# Reshaping a minibinder for a nuclear transport factor 2 family protein

The surface this binder covers is mostly β-sheet. It belongs to a nuclear transport factor 2 family protein from Actinomycetes, whose strands display leucine, valine, isoleucine and tryptophan side chains alongside histidines and a few charged groups.

Target sequence, possibly one domain of the full protein: MANENVIRSFYKARSDGDTKTLHALLAPDVRWHEPGNEDYSGTHQGRETVLKLLDDLKQATNGTFTLEPTAFLTTDEHVVAKIRWSASRGETHVRGNEIAIYRLTSAKIAEAWFHVDGYDPKALSEVFSLP

Starting minibinder, 71 residues: SSKIITLEELKEFGADLLKYIKKKTISKEDYEKIKKKFNEFMDELEEKIKNGEKVTAEEFLERFFKIKSNQ

A model of the two together, with the target as the first chain:
């Protein structure tokens, strides 16, 4: 399934810090909806804005933010993925789970929604603190 | 083409998608109404699988997205 492969490649690129691949797989007008009440929470509009967000999260974790998709449901327009993720900053470690809902157009991510759980909220805030 | 969803996948994705709905829904009263509808739809699909009928990822997600779009 082409859309599933897009999402698999996207998660590999996120874990690897591969900005060229991330750029190629995001639609120019992508809408990216981060959950919660953190500094990075809310709707991020546009490919360059999403790329900066993902880079900021990767840099905040000193390159340790990694994401492993474990299951997919795929249609012609959507992919729903279950993900296990982890990250560190200094001596603080955090891990958790995510369910991600992606809408794709022309094999690029056009919109994304998330729910994240299974993590220590204090550790999350410490690890993903943005400037 | 549509993947045939297993009973295990249906339950696991269903549980996580319900958590998404709960977090997205501001009102506890509205959440309980949506949860009831979601659980009824989940029971229908689980029964189909238990009876040997095939349920596709497309069928499951189309029903979920109708619930999501009404939020």
């Amino acid at each position: 399934m082409a859309n599933e492969n897009v999402i698999r490649s996207f998660y590999k690129a996120r874990s690897d810090g591969d900005t060229k691949t991330l750029h190629a797989l995001l639609a120019p007008d992508v809408r990216w909806h981060e959950p919660g009440n953190e500094d990075y929470s809310g709707t991020h509009q546009g490919r360059e804005t999403v790329l900066k967000l993902l880079d900021d999260l990767k840099q905040a974790t000193n390159g340790t933010f990694t994401l492993e998709p474990t299951a997919f449901l795929t249609t012609d327009e959507h992919v729903v993925a279950k993900i296990r993720w982890s990250a560190s900053r200094g001596e603080t470690h955090v891990r958790g789970n995510e369910i991600a809902i992606y809408r794709l157009t022309s094999a690029k991510i056009a919109e994304a929604w998330f729910h994240v759980d299974g993590y220590d909220p204090k550790a999350l805030s410490e690890v993903f603190s943005l400037p | 083409s549509s993947k045939i969803i297993t009973l295990e996948e249906l339950k696991e994705f269903g549980a996580d998608l319900l958590k998404y709905i709960k977090k997205k829904t501001i009102s506890k009263e509205d959440y309980e109404k949506i949860k009831k509808k979601f659980n009824e739809f989940m029971d229908e699909l689980e029964e189909k699988i238990k009876n040997g009928e095939k349920v596709t990822a497309e069928e499951f997600l189309e029903r979920f997205f109708k619930i999501k779009s009404n939020q």

The binder lays helices 1 and 3 across the target's Leu73, Val80, Ile99, Ile101 and Trp113, and helix 1 also reaches the target's Lys82, His115 and Asp117. Each mutant is made from the best design so far and compared with it. Nothing here is measured at the bench: structures and effects on binding are all computed.

## Ala57→Ile

What does a bulkier side chain do at this spot on helix 3?

Result: a large predicted loss. The binder's Ala57 rests against the target's Leu73, and with isoleucine the binder can no longer be placed reliably. There may be too little room for a branched side chain. Alanine stays.

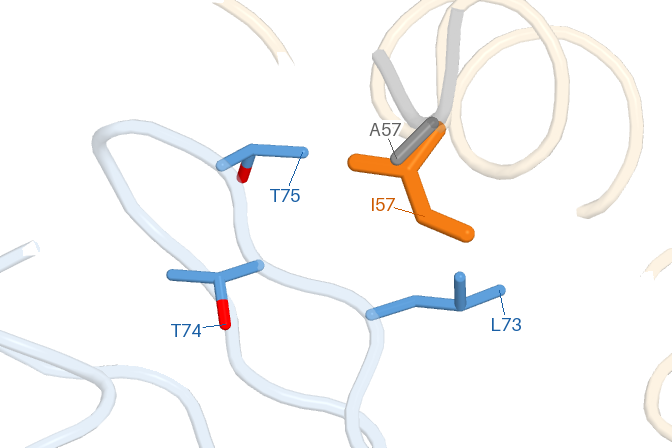
Ala57→Ile laid onto the earlier design's pose, with the old side chain in gray, the new one in orange and the target's Leu73, Thr74 and Thr75 in blue. Only one of the repeated predictions is pictured each time, with dashes for its possible hydrogen bonds; a bond that most other predictions lack is treated as absent in the text.

## Asp16→Glu + Leu17→Lys + Leu61→Met

How do three mutations across both contact helices fare?

Result: predicted binding is sharply reduced. Originally, Asp16 forms a salt bridge with the target's Lys82, Leu17 meets its Ile99 and Ile101, and Leu61 covers its Leu73, Thr75 and Val80. The mutant has no dependable pose and is dropped. A lysine charge facing two isoleucines is a plausible cause, though the mutations are not separated.

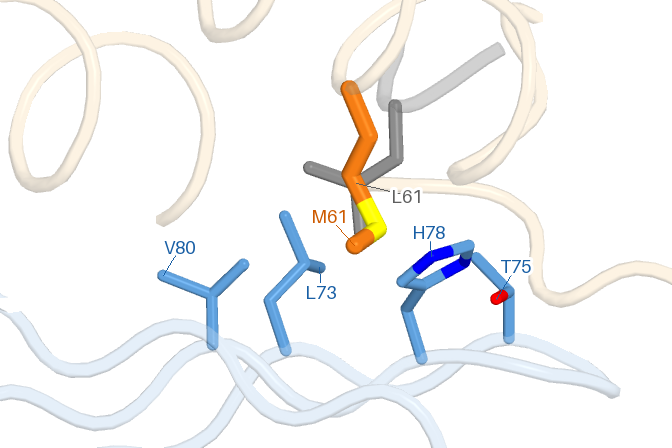
Leu61→Met with the target's Leu73, Thr75, His78 and Val80.

## Lys19→Tyr

What if an aromatic ring replaces a charge on helix 1?

Result: the mutant underperforms in silico. Lys19 pairs with the target's Asp117, whereas tyrosine leans on its His115 instead. Elsewhere the binder gains polar contacts but loses some packing on the target's Ile101 and Trp113. The missing salt bridge probably contributes, and lysine is kept.

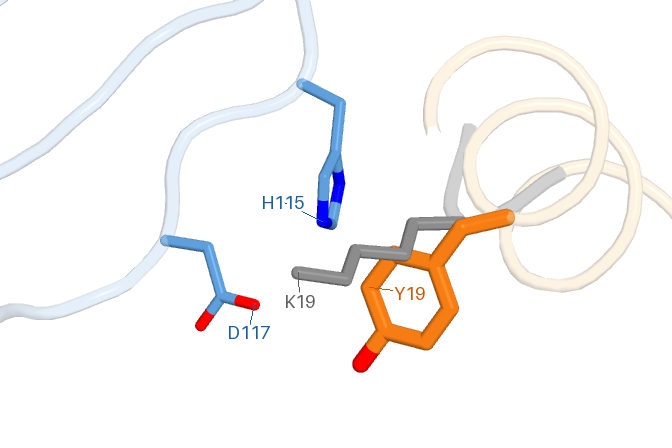
Lys19→Tyr beside the target's His115 and Asp117.

## Phe13→Tyr

What difference does one hydroxyl on helix 1 make?

Result: it is predicted to diminish binding greatly. Phe13 nestles among the target's Ala71, Phe72, Leu73, Val80 and Lys82. Tyrosine adds hydrogen bonds to the target backbone at Phe72 and Leu73 but gives up packing on Ala71 and Phe72. Those bonds may not repay the cost of taking a hydroxyl out of water, and phenylalanine remains.

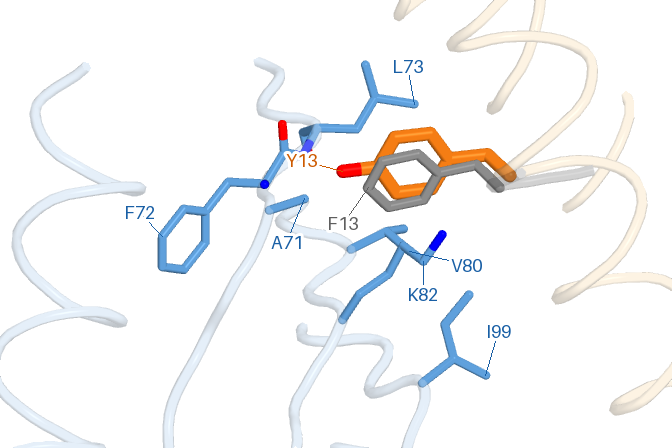
Phe13→Tyr among the target's Ala71, Phe72, Leu73, Val80, Lys82 and Ile99.

## Ile34→Lys

What happens when a hydrophobic residue on helix 2 becomes charged?

Result: a predicted gain, and Lys34 is carried forward. Neither side chain makes lasting contact with the target, and the only interface change is that the binder's Leu61 leaves the target's Thr75. The contacts do not explain the improvement.

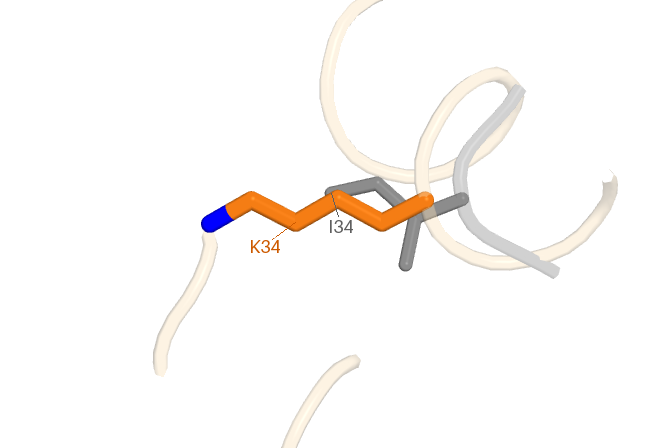
Ile34→Lys, with no target residue near enough to draw.

## Lys19→Thr

How does a small polar residue do at position 19?

Result: this mutant is expected to be a weaker binder and is set aside. Threonine preserves the contact that Lys19 now makes with the target's His115, but loses the salt bridge to its Asp117. Tyrosine loses that same bridge, which suggests the charge pair matters.

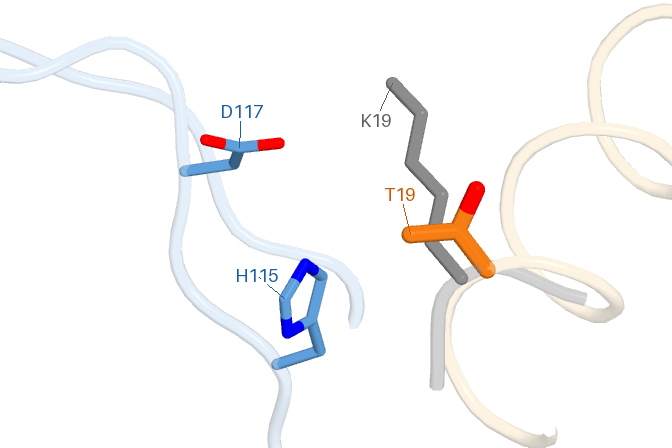
Lys19→Thr next to the target's His115 and Asp117.

## Asp16→Ser + Lys54→Glu + Glu58→Thr

What comes of neutralizing two acids and reversing a charge in a loop?

Result: predicted binding is reduced, so none is adopted. At binder position 16, a hydrogen bond replaces the salt bridge to the target's Lys82, while packing on its Ile99 persists. Before and after, position 54 has no stable target contact and position 58 only grazes the target's Thr75. Any of the three could be responsible.

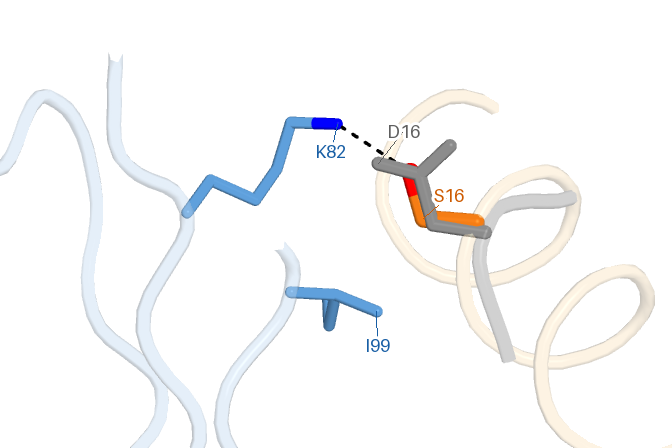
Asp16→Ser, from the triple mutant, with the target's Lys82 and Ile99.

## Lys23→Ser

How does the design respond to a shorter side chain late in helix 1?

Result: the mutant outperforms the best design so far in silico and takes its place. Lys23 simply lies against the target's His115, while serine keeps that contact and adds a hydrogen bond. A short hydroxyl side chain is a natural partner for histidine, and this may outweigh the packing lost by the binder's Leu17 and Lys19.

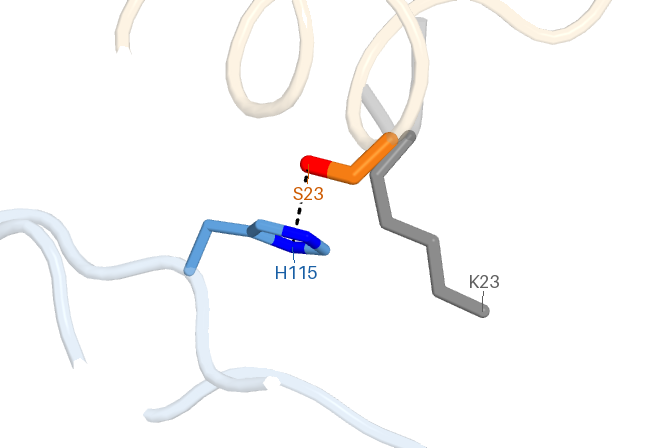
Lys23→Ser beside the target's His115.

## Phe13→Val

Does the size of the hydrophobic residue at position 13 matter?

Result: the valine mutant is expected to be a much weaker binder. Valine still reaches the target's Leu73 and Lys82 but loses its Ala71, Phe72, Val80 and Ile99. Together with the tyrosine mutant, this points to a site suited to a large, wholly nonpolar side chain. Phe13 stays.

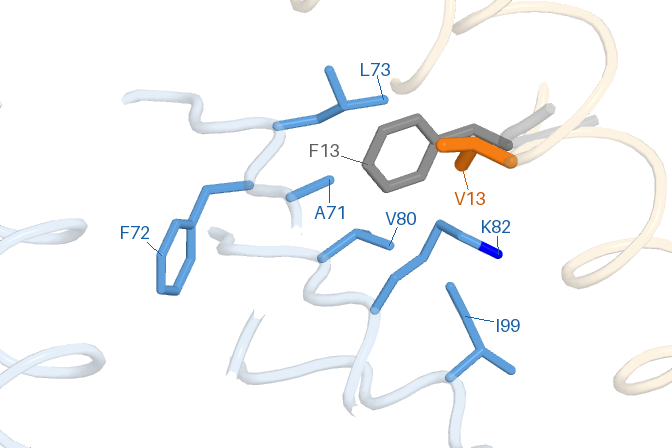
Phe13→Val with the target's Ala71, Phe72, Leu73, Val80, Lys82 and Ile99.

## Glu12→Ala

What follows from trimming the neighboring glutamate?

Result: predicted binding is essentially unchanged, and Glu12 is retained. Glutamate and alanine both just brush the target's Lys82, so there seems to be little to lose.

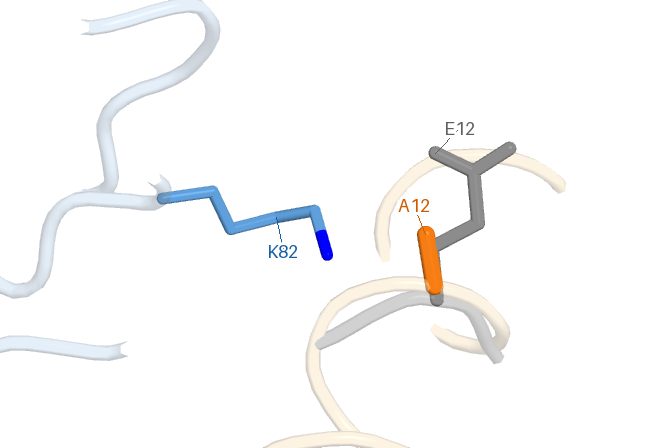
Glu12→Ala near the target's Lys82.

## Asp16→Ser

What does this mutation do on its own?

Result: the mutant roughly ties in silico, leaving Asp16 in place. Serine again trades the salt bridge with the target's Lys82 for a hydrogen bond and still touches its Ile99, so a neutral polar partner appears sufficient. The earlier triple mutant's loss may therefore involve Lys54→Glu or Glu58→Thr, although the binder has since acquired Ser23.

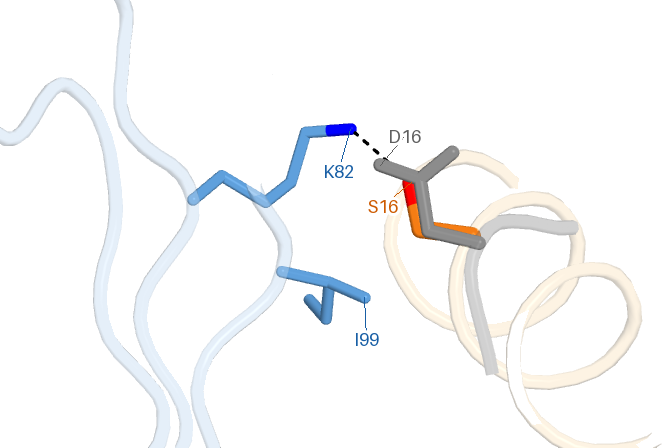
Asp16→Ser alone, with the target's Lys82 and Ile99.

## Glu44→Lys + Glu58→Val + Lys68→Arg

Where does this combination on helices 2 and 3 lead?

Result: it is predicted to boost binding, and all three mutations are carried forward. Glu58 sits near the target's Asp76, a like charge, whereas valine is neutral and packs against the target's Thr75. Arg68 lies on the target's Trp113 just as lysine does, and position 44 has no persistent target contact in either form. The binder's Leu17 also shifts from the target's Ile101 to Ile99.

Less repulsion and better packing at position 58 could help, but no mutation can be credited individually. Threonine also removes that charge, in a mutant that underperforms.

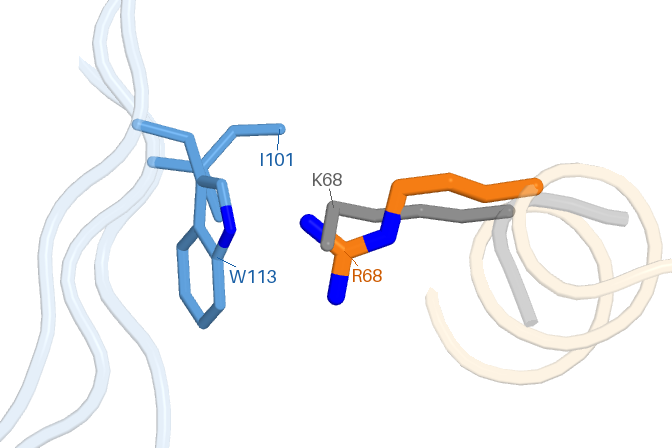
Lys68→Arg with the target's Ile101 and Trp113.

## Lys22→Glu

Does reversing this charge on helix 1 have an effect?

Result: predicted binding holds about level. Neither residue engages the target consistently, which probably explains the tolerance. The design keeps Lys22.

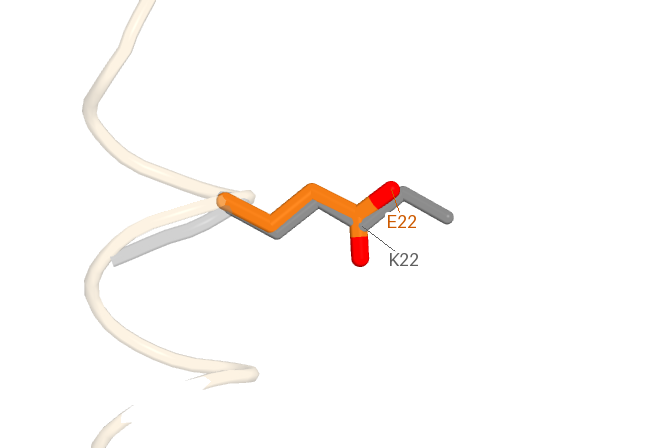
Lys22→Glu, with no target residue close enough to show.

## Glu12→Asp

What about a shorter acid at position 12?

Result: no appreciable predicted gain or loss, so Glu12 stays. Where glutamate only skims the target's Lys82, aspartate packs against it and forms a salt bridge. That lysine already pairs with the binder's Asp16, so another partner may add little.

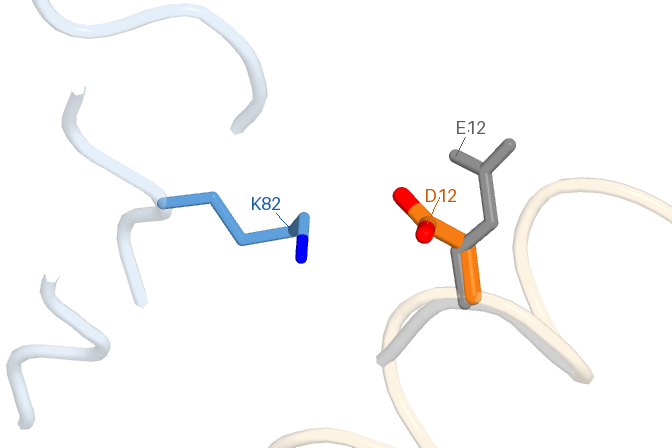
Glu12→Asp beside the target's Lys82.

## Phe60→Lys

How does a charge fare in place of a ring on helix 3?

Result: the mutant underperforms badly in silico and is discarded. Phe60 presses on the target's Leu73, and with lysine no trustworthy arrangement of the complex emerges. A charge likely disrupts the hydrophobic cluster around that leucine, and perhaps the binder's own fold.

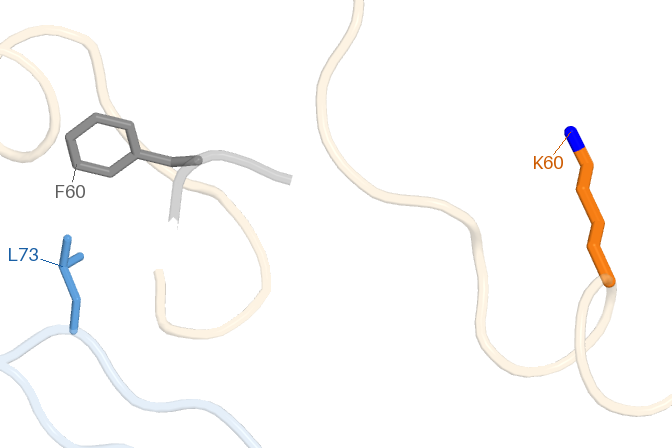
Phe60→Lys laid onto the earlier design's pose, with the target's Leu73.

## Leu17→Ala

What if position 17 stays nonpolar but shrinks?

Result: a large predicted loss, so leucine is kept. Leu17 touches the target's Ile99, while alanine has no lasting contact. The binder shifts, with Phe13 losing the target's Ile99 and Tyr20 losing its Trp113 and Phe114. New contacts with the target's Lys82 evidently do not compensate. Leucine appears to help seat the aromatic residues on either side.

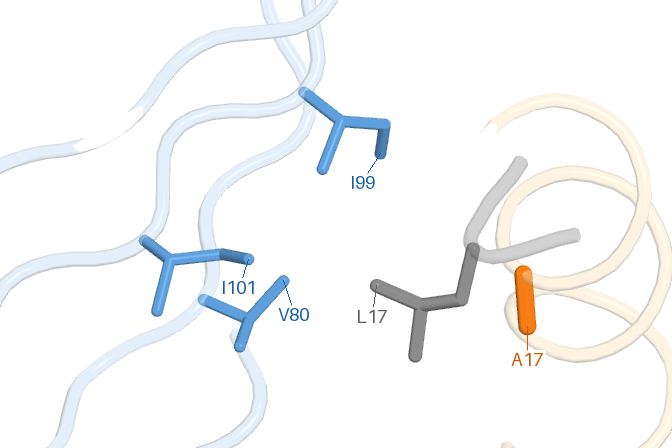
Leu17→Ala with the target's Val80, Ile99 and Ile101.

## Thr25→Lys

What does a positive charge do in the loop after helix 1?

Result: predicted binding is about the same, and the mutation is not taken up. Neither threonine nor lysine holds a regular contact with the target, consistent with a peripheral position.

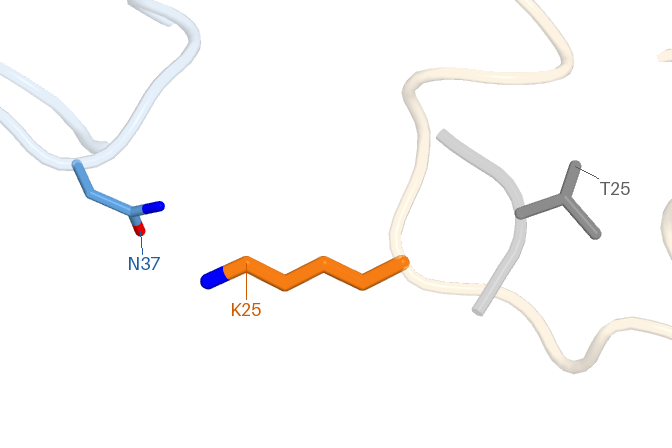
Thr25→Lys with the old binder laid onto the new pose, showing the target's Asn37.

## The best design overall

The best design combines Lys23→Ser + Ile34→Lys + Glu44→Lys + Glu58→Val + Lys68→Arg. It is expected to be a much stronger binder than the starting design, and its interface is modelled with confidence.

Final sequence: SSKIITLEELKEFGADLLKYIKSKTISKEDYEKKKKKFNEFMDKLEEKIKNGEKVTAVEFLERFFKIRSNQ

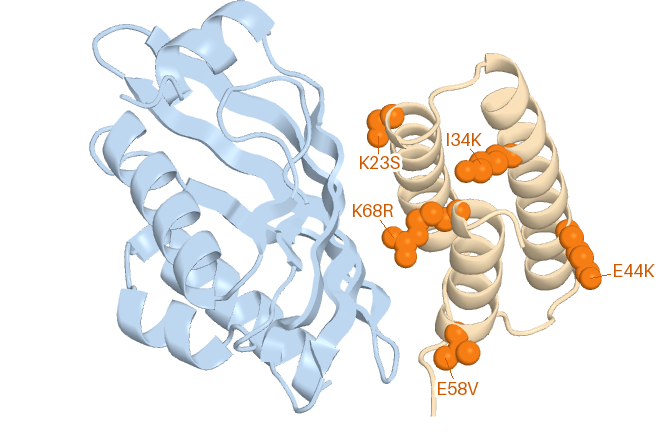
The final complex, with the target in pale blue, the binder in pale orange and side chains that differ from the start as orange spheres.

## What this target wants from a binder

Above all, the predictions favor well-fitted hydrophobic coverage of the sheet. On helix 1, that means phenylalanine at 13 against the target's Leu73 and Val80, leucine at 17 against its Ile99, and Tyr20 spanning its Ile101, Trp113, Phe114 and His115. On helix 3, they favor a small residue at 57 and a nonpolar ring at 60. The binder's Leu61, Phe64 and Phe65 complete the patch, though like Tyr20 they are never varied alone.

Around this core, the predictions favor lysine at binder position 19 for the target's Asp117 and serine at 23 for its His115. Either aspartate or serine at 16 suits the target's Lys82. Val58 and Arg68, facing the target's Thr75 and Trp113, are supported only as a set with Lys44, while Lys34 helps for reasons the interface does not reveal. Binder positions 12, 22 and 25 tolerate the substitutions tried.

The predictions argue against putting charges on the hydrophobic face, shrinking the binder's Phe13 or Leu17, adding a hydroxyl at 13 or adding bulk at 57. In these models, extra hydrogen bonds and salt bridges do not rescue a mutant that disturbs the packing of Phe13.